# Editing a nanobody against a bacterial toxin-antitoxin protein

The target is a bacterial cytotoxic translational repressor of a toxin-antitoxin stability system.

Target sequence: MPAKVPPFKLQFETIFLESYSRLKPTEQKVIDKAVRRLTTNPRHPSLAIHKAKNAEGKYAEGGNDVFIAYASKSLRVTFEYGPKPGMIAFRNCGYHETCERKI

Starting nanobody, numbered sequentially along the chain: QVQLVESGGGLVQAGGSLRLSCAASGITLNHLFTAWYRQDPGKQRALVARIFWFGVSDYDDSVKGRFTISRDNAKNTVHLQMNSLKPEDTAVYYCNAFSHRNKQYYWGQGTQVTVSS

Structure prediction before any mutation:
């Protein structure tokens, strides 16, 4: 669970950037909005953040937990907290089937 | 061919200000994250400030409140406004951009900033 902190510093995995580049411009704007909200207010109700049950993250700082946020009904962002305090590492994005298959 | 060209460096007294500029050609900066890095002799380049394509910026803790990164999409430039400069800010400053379309980082040639006491 993120504490109240200053805006998070961000890190993006290569897979996130590749998935992002395959989205249509309108879908990219939806992802942009979700990323911006995550950076400043991860408790925003539209994100509906929940923990991925069968995924293990890279960073002990975030308890090795992987989280899923809603960007829209059909689009998701996956992330973990870390590698350092006050950071978010974005893992993947896209349609929920594809994003969850490669969480 | 993609080029990033830095300008605005120079010699300034402590407490002074400089504005660095990075002009891009062959690539549009508004679809990238762009950054300013610094390099001290014999060290790896270190992030100073970064602006993401969606408008969020982040900063190294040592420059927060003194430096501001901004992007001018019309001129395809990124700027670093450096206020309240300290001798410790002396370094070569580099503009950096990542293109997810080209899957490649681009670097400028660097501009020297020297802050005298």
């Amino acid at each position: 669970m993120p504490a109240k902190v200053p805006p998070f510093k961000l890190q993006f995995e290569t897979i996130f950037l590749e998935s992002y580049s395959r989205l249509k411009p309108t879908e990219q704007k939806v992802i942009d909005k979700a990323v911006r909200r995550l950076t400043t207010n991860p408790r925003h109700p539209s994100l509906a953040i929940h923990k991925a049950k069968n995924a293990e993250g890279k960073y002990a700082e975030g308890g090795n937990d992987v989280f899923i946020a809603y960007a829209s009904k059909s689009l998701r962002v996956t992330f973990e907290y870390g590698p350092k305090p006050g950071m978010i590492a974005f893992r993947n994005c896209g349609y929920h089937e594809t994003c969850e298959r490669k969480i | 061919q993609v080029q990033l060209v830095e300008s605005g460096g120079g010699l300034v007294q402590a407490g002074g200000s400089l504005r660095l500029s990075c002009a891009a050609s062959g690539i549009t900066l508004n679809h990238l994250f762009t950054a300013w890095y610094r390099q001290d002799p014999g060290k790896q380049r270190a992030l100073v400030a970064r602006i993401f394509w969606f408008g969020v910026s982040d900063y190294d803790d040592s420059v927060k409140g003194r430096f501001t990164i901004s992007r001018d999409n019309a001129k395809n430039t990124v700027h670093l406004q450096m206020n309240s400069l300290k001798p410790e800010d002396t370094a070569v400053y580099y503009c950096n951009a990542f293109s997810h379309r080209n899957k490649q980082y681009y670097w400028g040639q660097g501009t020297q900033v020297t802050v005298s006491s």

Every structure and binding effect described here is predicted by computation, not measured.

## Mutant 1: H31->K + V56->I + H100->I + K103->M

In the starting binder, CDR1 residue H31 has no lasting target contact, and V56 in CDR2 grazes target R36 and T39. In CDR3, H100 rests on target S21 and K103 on target E18. Once these edits are made, the predicted interaction is strengthened, and this mutant becomes the running best.

K31 only brushes target Q28, but I56 settles against R36, I100 covers Y20 and S21, and M103 covers L17 and E18. Nonpolar side chains probably suit these helical surfaces, though no single edit can take the credit.

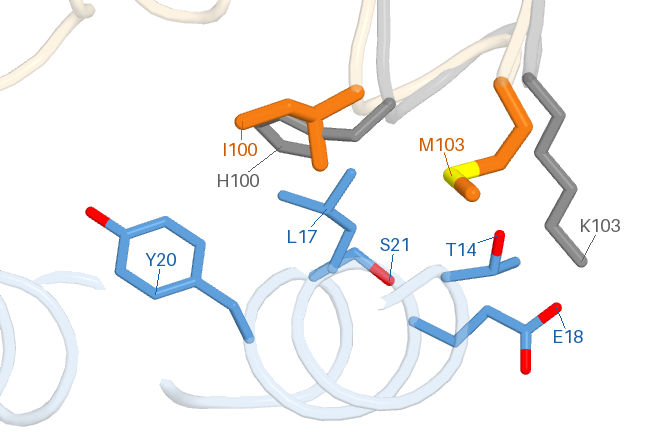
H100->I and K103->M near target L17, E18, Y20 and S21, with old side chains gray, new ones orange and target residues blue. These views use one predicted model apiece and draw its polar contacts as dashes; the discussion ignores those that don't recur across predictions.

## Mutant 2: K31->S + F54->V + D58->M + M103->I

Binder K31 skims target Q28, and D58 skims K9 and L10. Binder F54 lies against target L10, F12, D32 and V35, with a backbone hydrogen bond to R36, while M103 covers L17 and E18. The binder bearing these edits is predicted to fall far short of the running best.

No reliable bound structure emerges. Several contact positions change together, so the cause stays open.

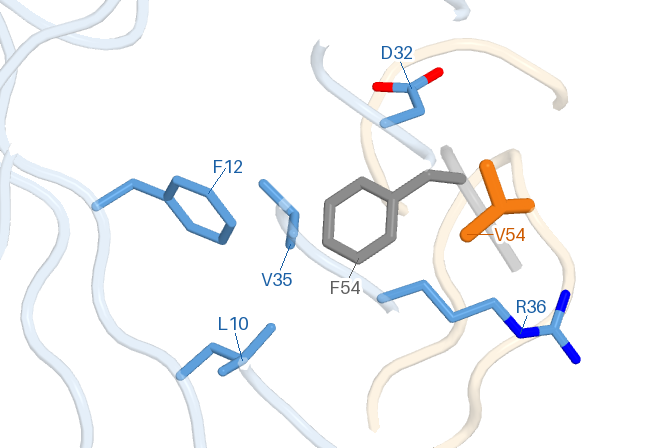
F54->V near target L10, F12, D32, V35 and R36.

## Mutant 3: M103->N

Binder M103 lies across target L17 and E18. Versus the running best, M103->N is predicted to bind far worse.

N103 keeps no steady hold on the target. Asparagine is shorter and more polar than methionine, so it probably cannot reach and bury the leucine.

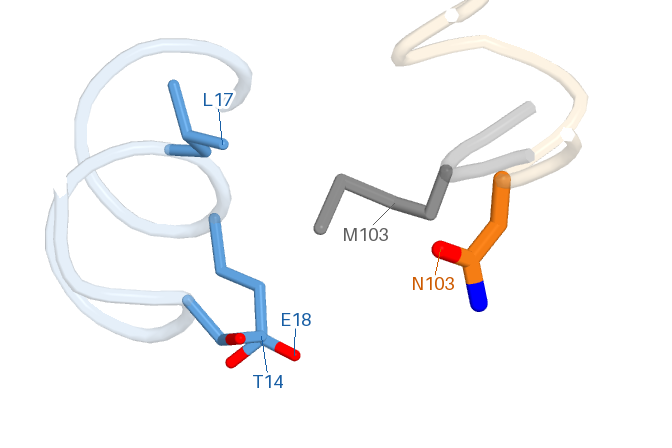
M103->N near target T14, L17 and E18.

## Mutant 4: F52->W + I56->V + D58->S + F98->T

Binder F52 sits on target L10 and F12, I56 on R36, and F98 on L17, while D58 lightly meets K9 and L10. With this variant, the binder is expected to hold the target far more loosely.

Its placement is too uncertain to assign contacts. Crowding at 52 or the lost ring at 98 could be responsible, but neither is tested alone.

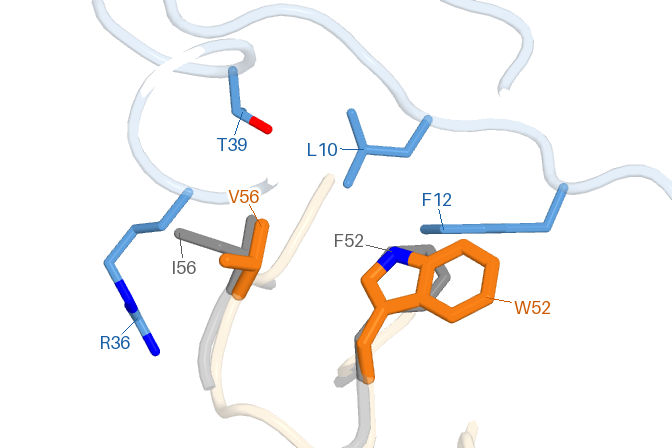
F52->W and I56->V near target L10, F12, R36 and T39.

## Mutant 5: K31->Y

Binder K31 makes only a glancing contact with target Q28. Once it becomes tyrosine, the predicted interaction stays about as it is in the running best, which keeps K31.

Y31 finds no stable partner, although binder I56 gains contact with target T39. Position 31 seems too peripheral for an aromatic ring to help.

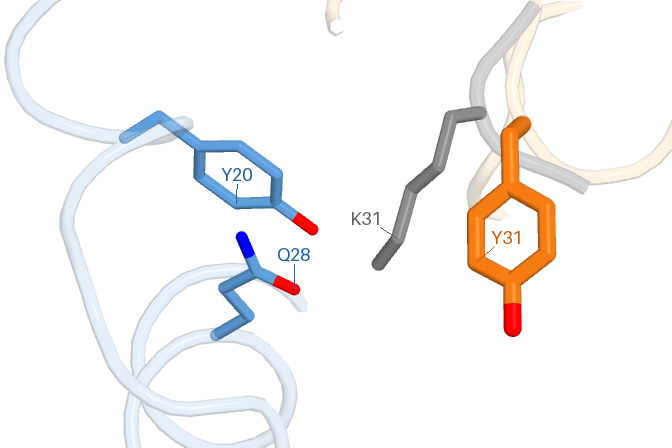
K31->Y near target Y20 and Q28.

## Mutant 6: D58->N

Binder D58, in CDR2, is in faint contact with the target strand at K9 and L10. The binder bearing D58->N outperforms the running best in the prediction and replaces it.

N58 hydrogen-bonds to the backbone of target F8 and L10 and leans on K9, while binder R50 loses its bond to the L10 backbone. An amide can both donate and accept hydrogen bonds, whereas charged aspartate only accepts, which likely makes asparagine the better partner for an exposed strand.

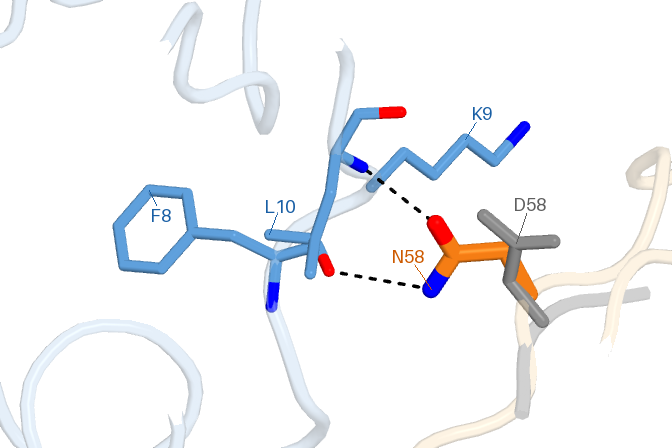
D58->N near target F8, K9 and L10.

## Mutant 7: F54->W

Binder F54 fits between target strand residues L10 and F12 and helix residues D32, V35 and R36. Versus the running best, F54->W is computed to bind far worse.

The model finds no dependable way to dock it. Tryptophan is probably too bulky for the space between strand and helix.

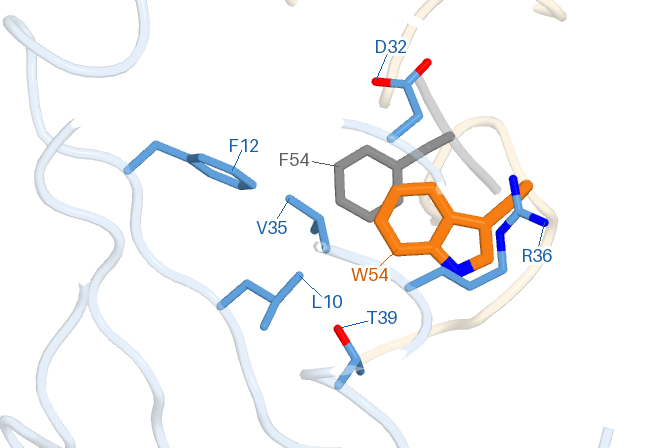
F54->W near target L10, F12, D32, V35, R36 and T39.

## Mutant 8: F52->L + W53->Y + F54->Y + I100->L

Binder F52 and F54 share target L10 and F12, with F54 also reaching D32, V35 and R36. Binder W53 contacts target F12, L17 and Y20 and hydrogen-bonds to Y20 and D32, while I100 covers L17, Y20 and S21. With these edits, predicted binding is much looser.

The complex has no trustworthy arrangement. Each swap looks conservative, but reshaping three adjacent aromatic residues may be more than this patch tolerates.

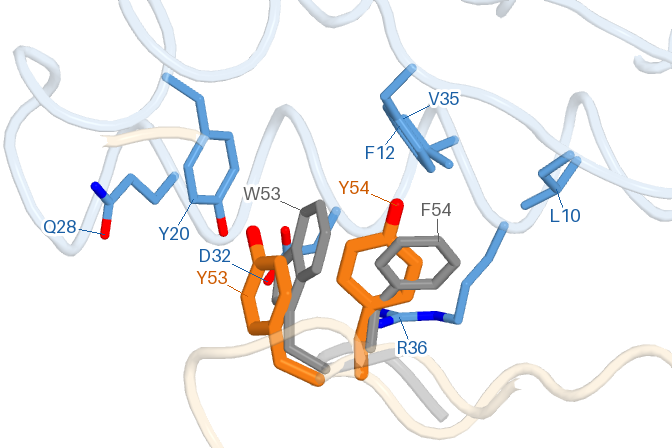
F54->Y and W53->Y, laid onto the earlier design's pose, near target L10, F12, Y20, D32 and R36.

## Mutant 9: L32->N + F54->I + Y59->T + S99->N

Binder L32 and S99 have no regular target partners. Binder F54 spans target L10, F12, D32, V35 and R36, and Y59 bonds through its backbone to K9. Once these edits are made, the modelled interaction is strengthened, and all four carry forward.

I54 keeps to target D32, V35 and R36, with a backbone hydrogen bond to R36. T59 preserves the bond to K9, while N32 and N99 make no steady contact. Elsewhere, binder F33 gains target F12 and I56 gains L10, but N58 loses its bond to F8, and I100 leaves Y20 and S21. A smaller residue at 54 may let other side chains settle in, though its effect is not isolated.

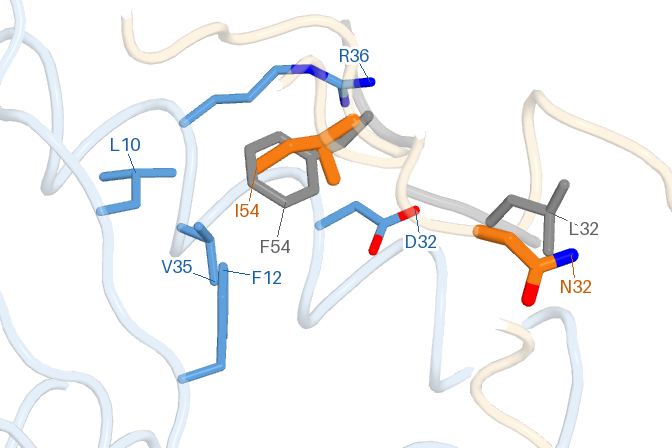
F54->I and L32->N, shown with target L10, F12, D32, V35 and R36.

## Mutant 10: F52->N + M103->N

Binder F52 covers target L10 and F12, and M103 now lies on T14 and L17. The binder bearing both edits is predicted to underperform the running best by a wide margin.

No convincing complex forms in the model. Both edits put polar amides against greasy surfaces, but M103->N was already damaging alone, so the share due to F52->N is unknown.

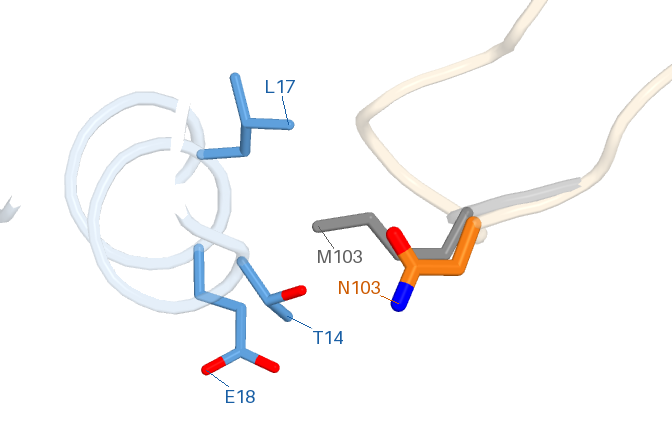
M103->N, laid onto the earlier design's pose, near target T14, L17 and E18.

## Mutant 11: F52->L + I54->N + N58->T + I100->L

Binder F52 contacts target L10 and F12, I54 meets D32, V35 and R36, and I100 touches L17. Binder N58 rests on target K9 and bonds to the L10 backbone. Versus the running best, this mutant is expected to bind far worse.

Its position on the target is unresolved. Placing a polar group by target V35 and removing the amide at 58 are both plausible costs.

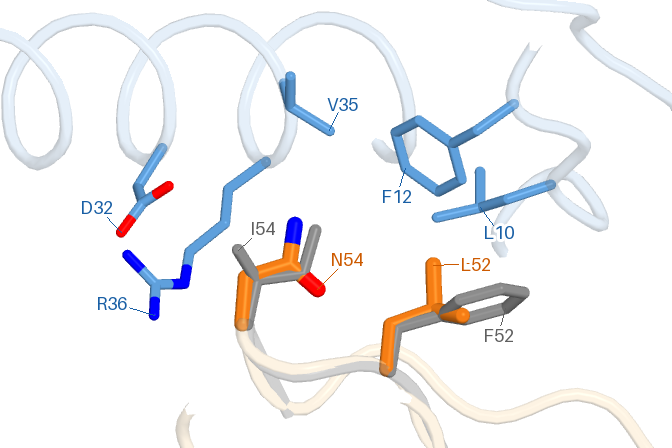
I54->N and F52->L, laid onto the earlier design's pose, near target L10, F12, D32, V35 and R36.

## Mutant 12: W53->F + I56->E

Binder W53 nestles against target F12, F16, L17 and Y20, hydrogen-bonding to Y20 and D32. Binder I56 contacts target L10, R36 and T39. With this pair of edits, the binder is predicted to grip much more loosely.

No clear binding mode remains. Glutamate might pair with target R36, but it would also put a charge beside L10, and phenylalanine lacks tryptophan's hydrogen-bond donor.

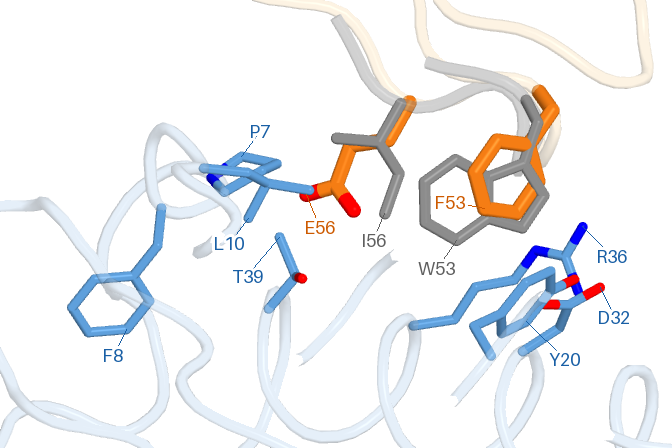
W53->F and I56->E, laid onto the earlier design's pose, near target L10, Y20, D32, R36 and T39.

## Mutant 13: W53->R

Binder W53 combines nonpolar contact around target F12, F16 and L17 with hydrogen bonds to Y20 and D32. Once W53->R is made, the predicted interaction is severely undermined.

The binder cannot be placed with confidence. Arginine could in principle pair with target D32, but a flexible, charged chain is probably a poor substitute for a broad ring in this hydrophobic site.

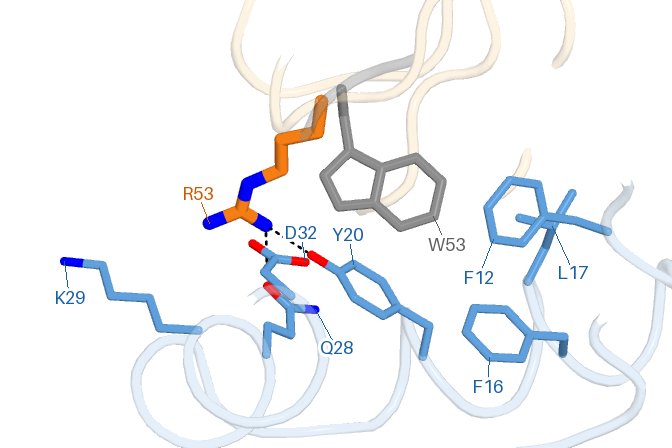
W53->R near target F12, F16, L17, Y20 and D32.

## Mutant 14: T34->G + S57->P

Neither binder T34, in CDR1, nor S57, in CDR2, touches the target consistently. The binder bearing these edits is computed to outperform the running best and takes its place.

G34 and P57 make no steady contact either, and binder F33 loses target F12, so the contacts do not explain the gain. Glycine loosens a backbone and proline restricts it, so a change in loop shape is possible.

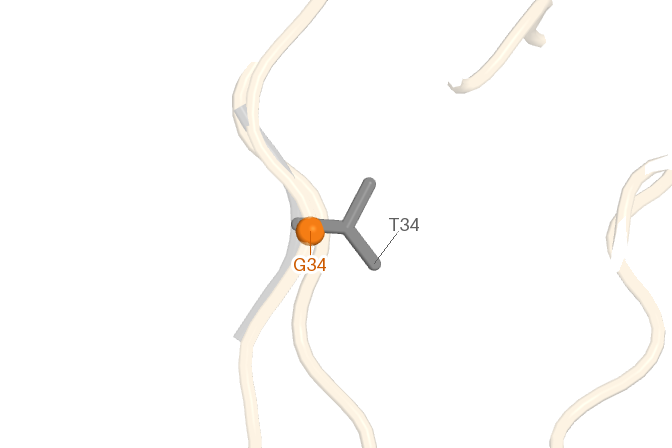
T34->G, with no target residue close enough to be drawn.

## Mutant 15: I54->V

Binder I54 sits against target D32, V35 and R36, with a backbone hydrogen bond to R36. Versus the running best, I54->V is predicted to bind about equally well, and I54 stays.

V54 keeps the same contacts, so isoleucine's extra carbon appears dispensable. This also cautions against blaming valine alone for mutant 2, although the surrounding sequence differed there.

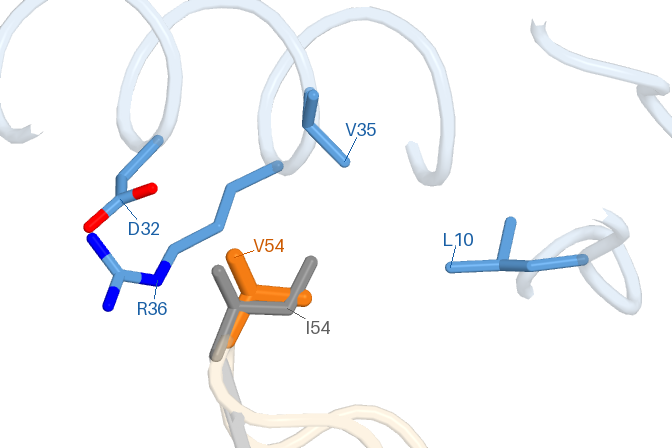
I54->V near target L10, D32, V35 and R36.

## Mutant 16: W53->F

Binder W53 touches target F12, F16, L17 and Y20 and hydrogen-bonds to Y20 and D32. With phenylalanine there, the binder is predicted to bind more loosely.

F53 retains target F12 and Y20 but loses F16, L17 and the hydrogen bonds, while binder F33 regains F12. An aromatic ring seems to preserve part of the fit, with tryptophan's size and ring NH supplying the rest. The larger loss in mutant 12 suggests that I56->E added harm, though the background has since changed.

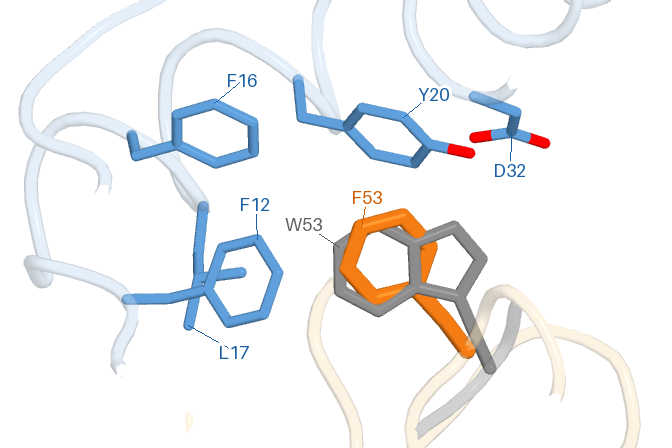
W53->F near target F12, F16, L17, Y20 and D32.

## Mutant 17: F33->L + F52->P + I56->V + M103->L

Binder F33 and M103 both touch target L17, with M103 also on E18. Binder F52 covers target L10 and F12, and I56 covers L10, R36 and T39. Once these edits are made, the computed interaction is greatly weakened.

No credible docked structure results. All the replacements are nonpolar, so shape probably matters too, and proline at 52 may distort CDR2.

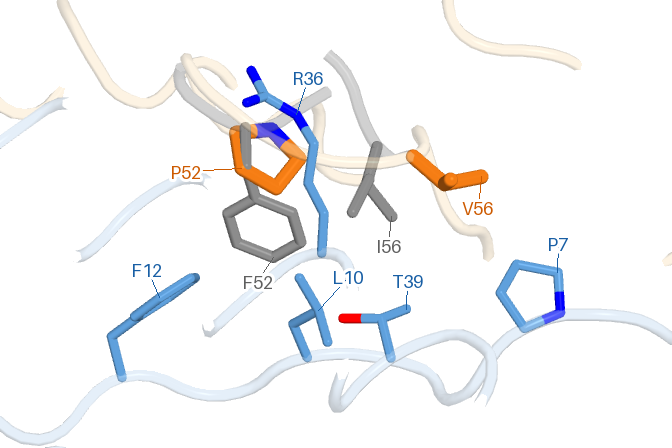
I56->V and F52->P near target L10, F12, R36 and T39.

## Mutant 18: I54->V + I56->W + N58->D + F98->R

Binder I54 contacts target D32, V35 and R36, I56 contacts L10, R36 and T39, and F98 contacts L17. Binder N58 lies along target K9 and bonds to the L10 backbone. The binder bearing these edits is predicted to do far worse than the running best.

V54 keeps target V35 and R36 but loses D32 and its backbone bond. W56 shifts to target M1, P7, T39 and T40, and R98 only grazes L17. D58 trades the L10 bond for a salt bridge to target K9, and T59 loses its backbone bond to K9. Since I54->V alone was tolerated, the other edits are likelier causes, and the salt bridge does not compensate.

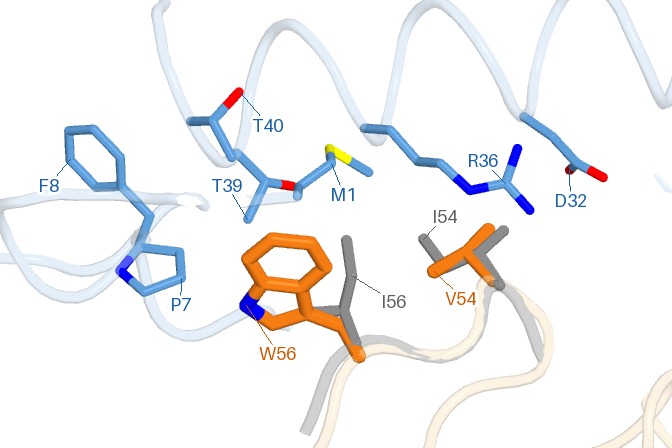
I54->V and I56->W near target M1, P7, D32, R36, T39 and T40.

## What this target wants from a binder

The best design is mutant 14, which carries the edits of mutants 1, 6, 9 and 14. It is predicted to bind far better than the start, with a confidently modelled interface.

Final sequence: QVQLVESGGGLVQAGGSLRLSCAASGITLNKNFGAWYRQDPGKQRALVARIFWIGIPNTDDSVKGRFTISRDNAKNTVHLQMNSLKPEDTAVYYCNAFNIRNMQYYWGQGTQVTVSS

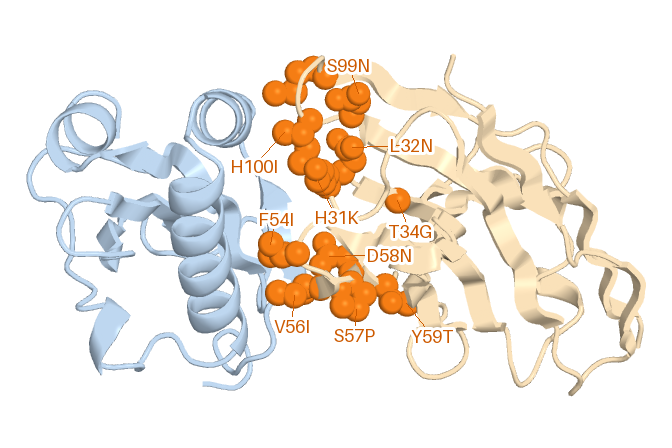
The final complex, with the target pale blue, the binder pale orange and side chains that differ from the start as orange spheres.

The predictions favor a CDR2 built around W53, whose large ring meets target F12, F16, L17 and Y20 and hydrogen-bonds to Y20 and D32. Beside it, they favor a compact, branched nonpolar residue at 54 against target V35 and R36, and isoleucine at 56 across L10, R36 and T39. Binder F52, on target L10 and F12, is worth keeping: every mutant that changed it scored as a much weaker predicted binder, though it was never changed alone.

Along the target strand, the models prefer a neutral amide at binder position 58, bonded to the L10 backbone. The backbone of binder residue 59 and a salt bridge from framework D61 hold target K9. Around target L17, the favored design gathers nonpolar F33, F98, I100 and M103.

The single edits argue against arginine or phenylalanine at 53, tryptophan at 54, and short, polar asparagine at 103. Combined edits suggest, less firmly, avoiding charge or extra bulk at 56 and the loss of the ring at 98.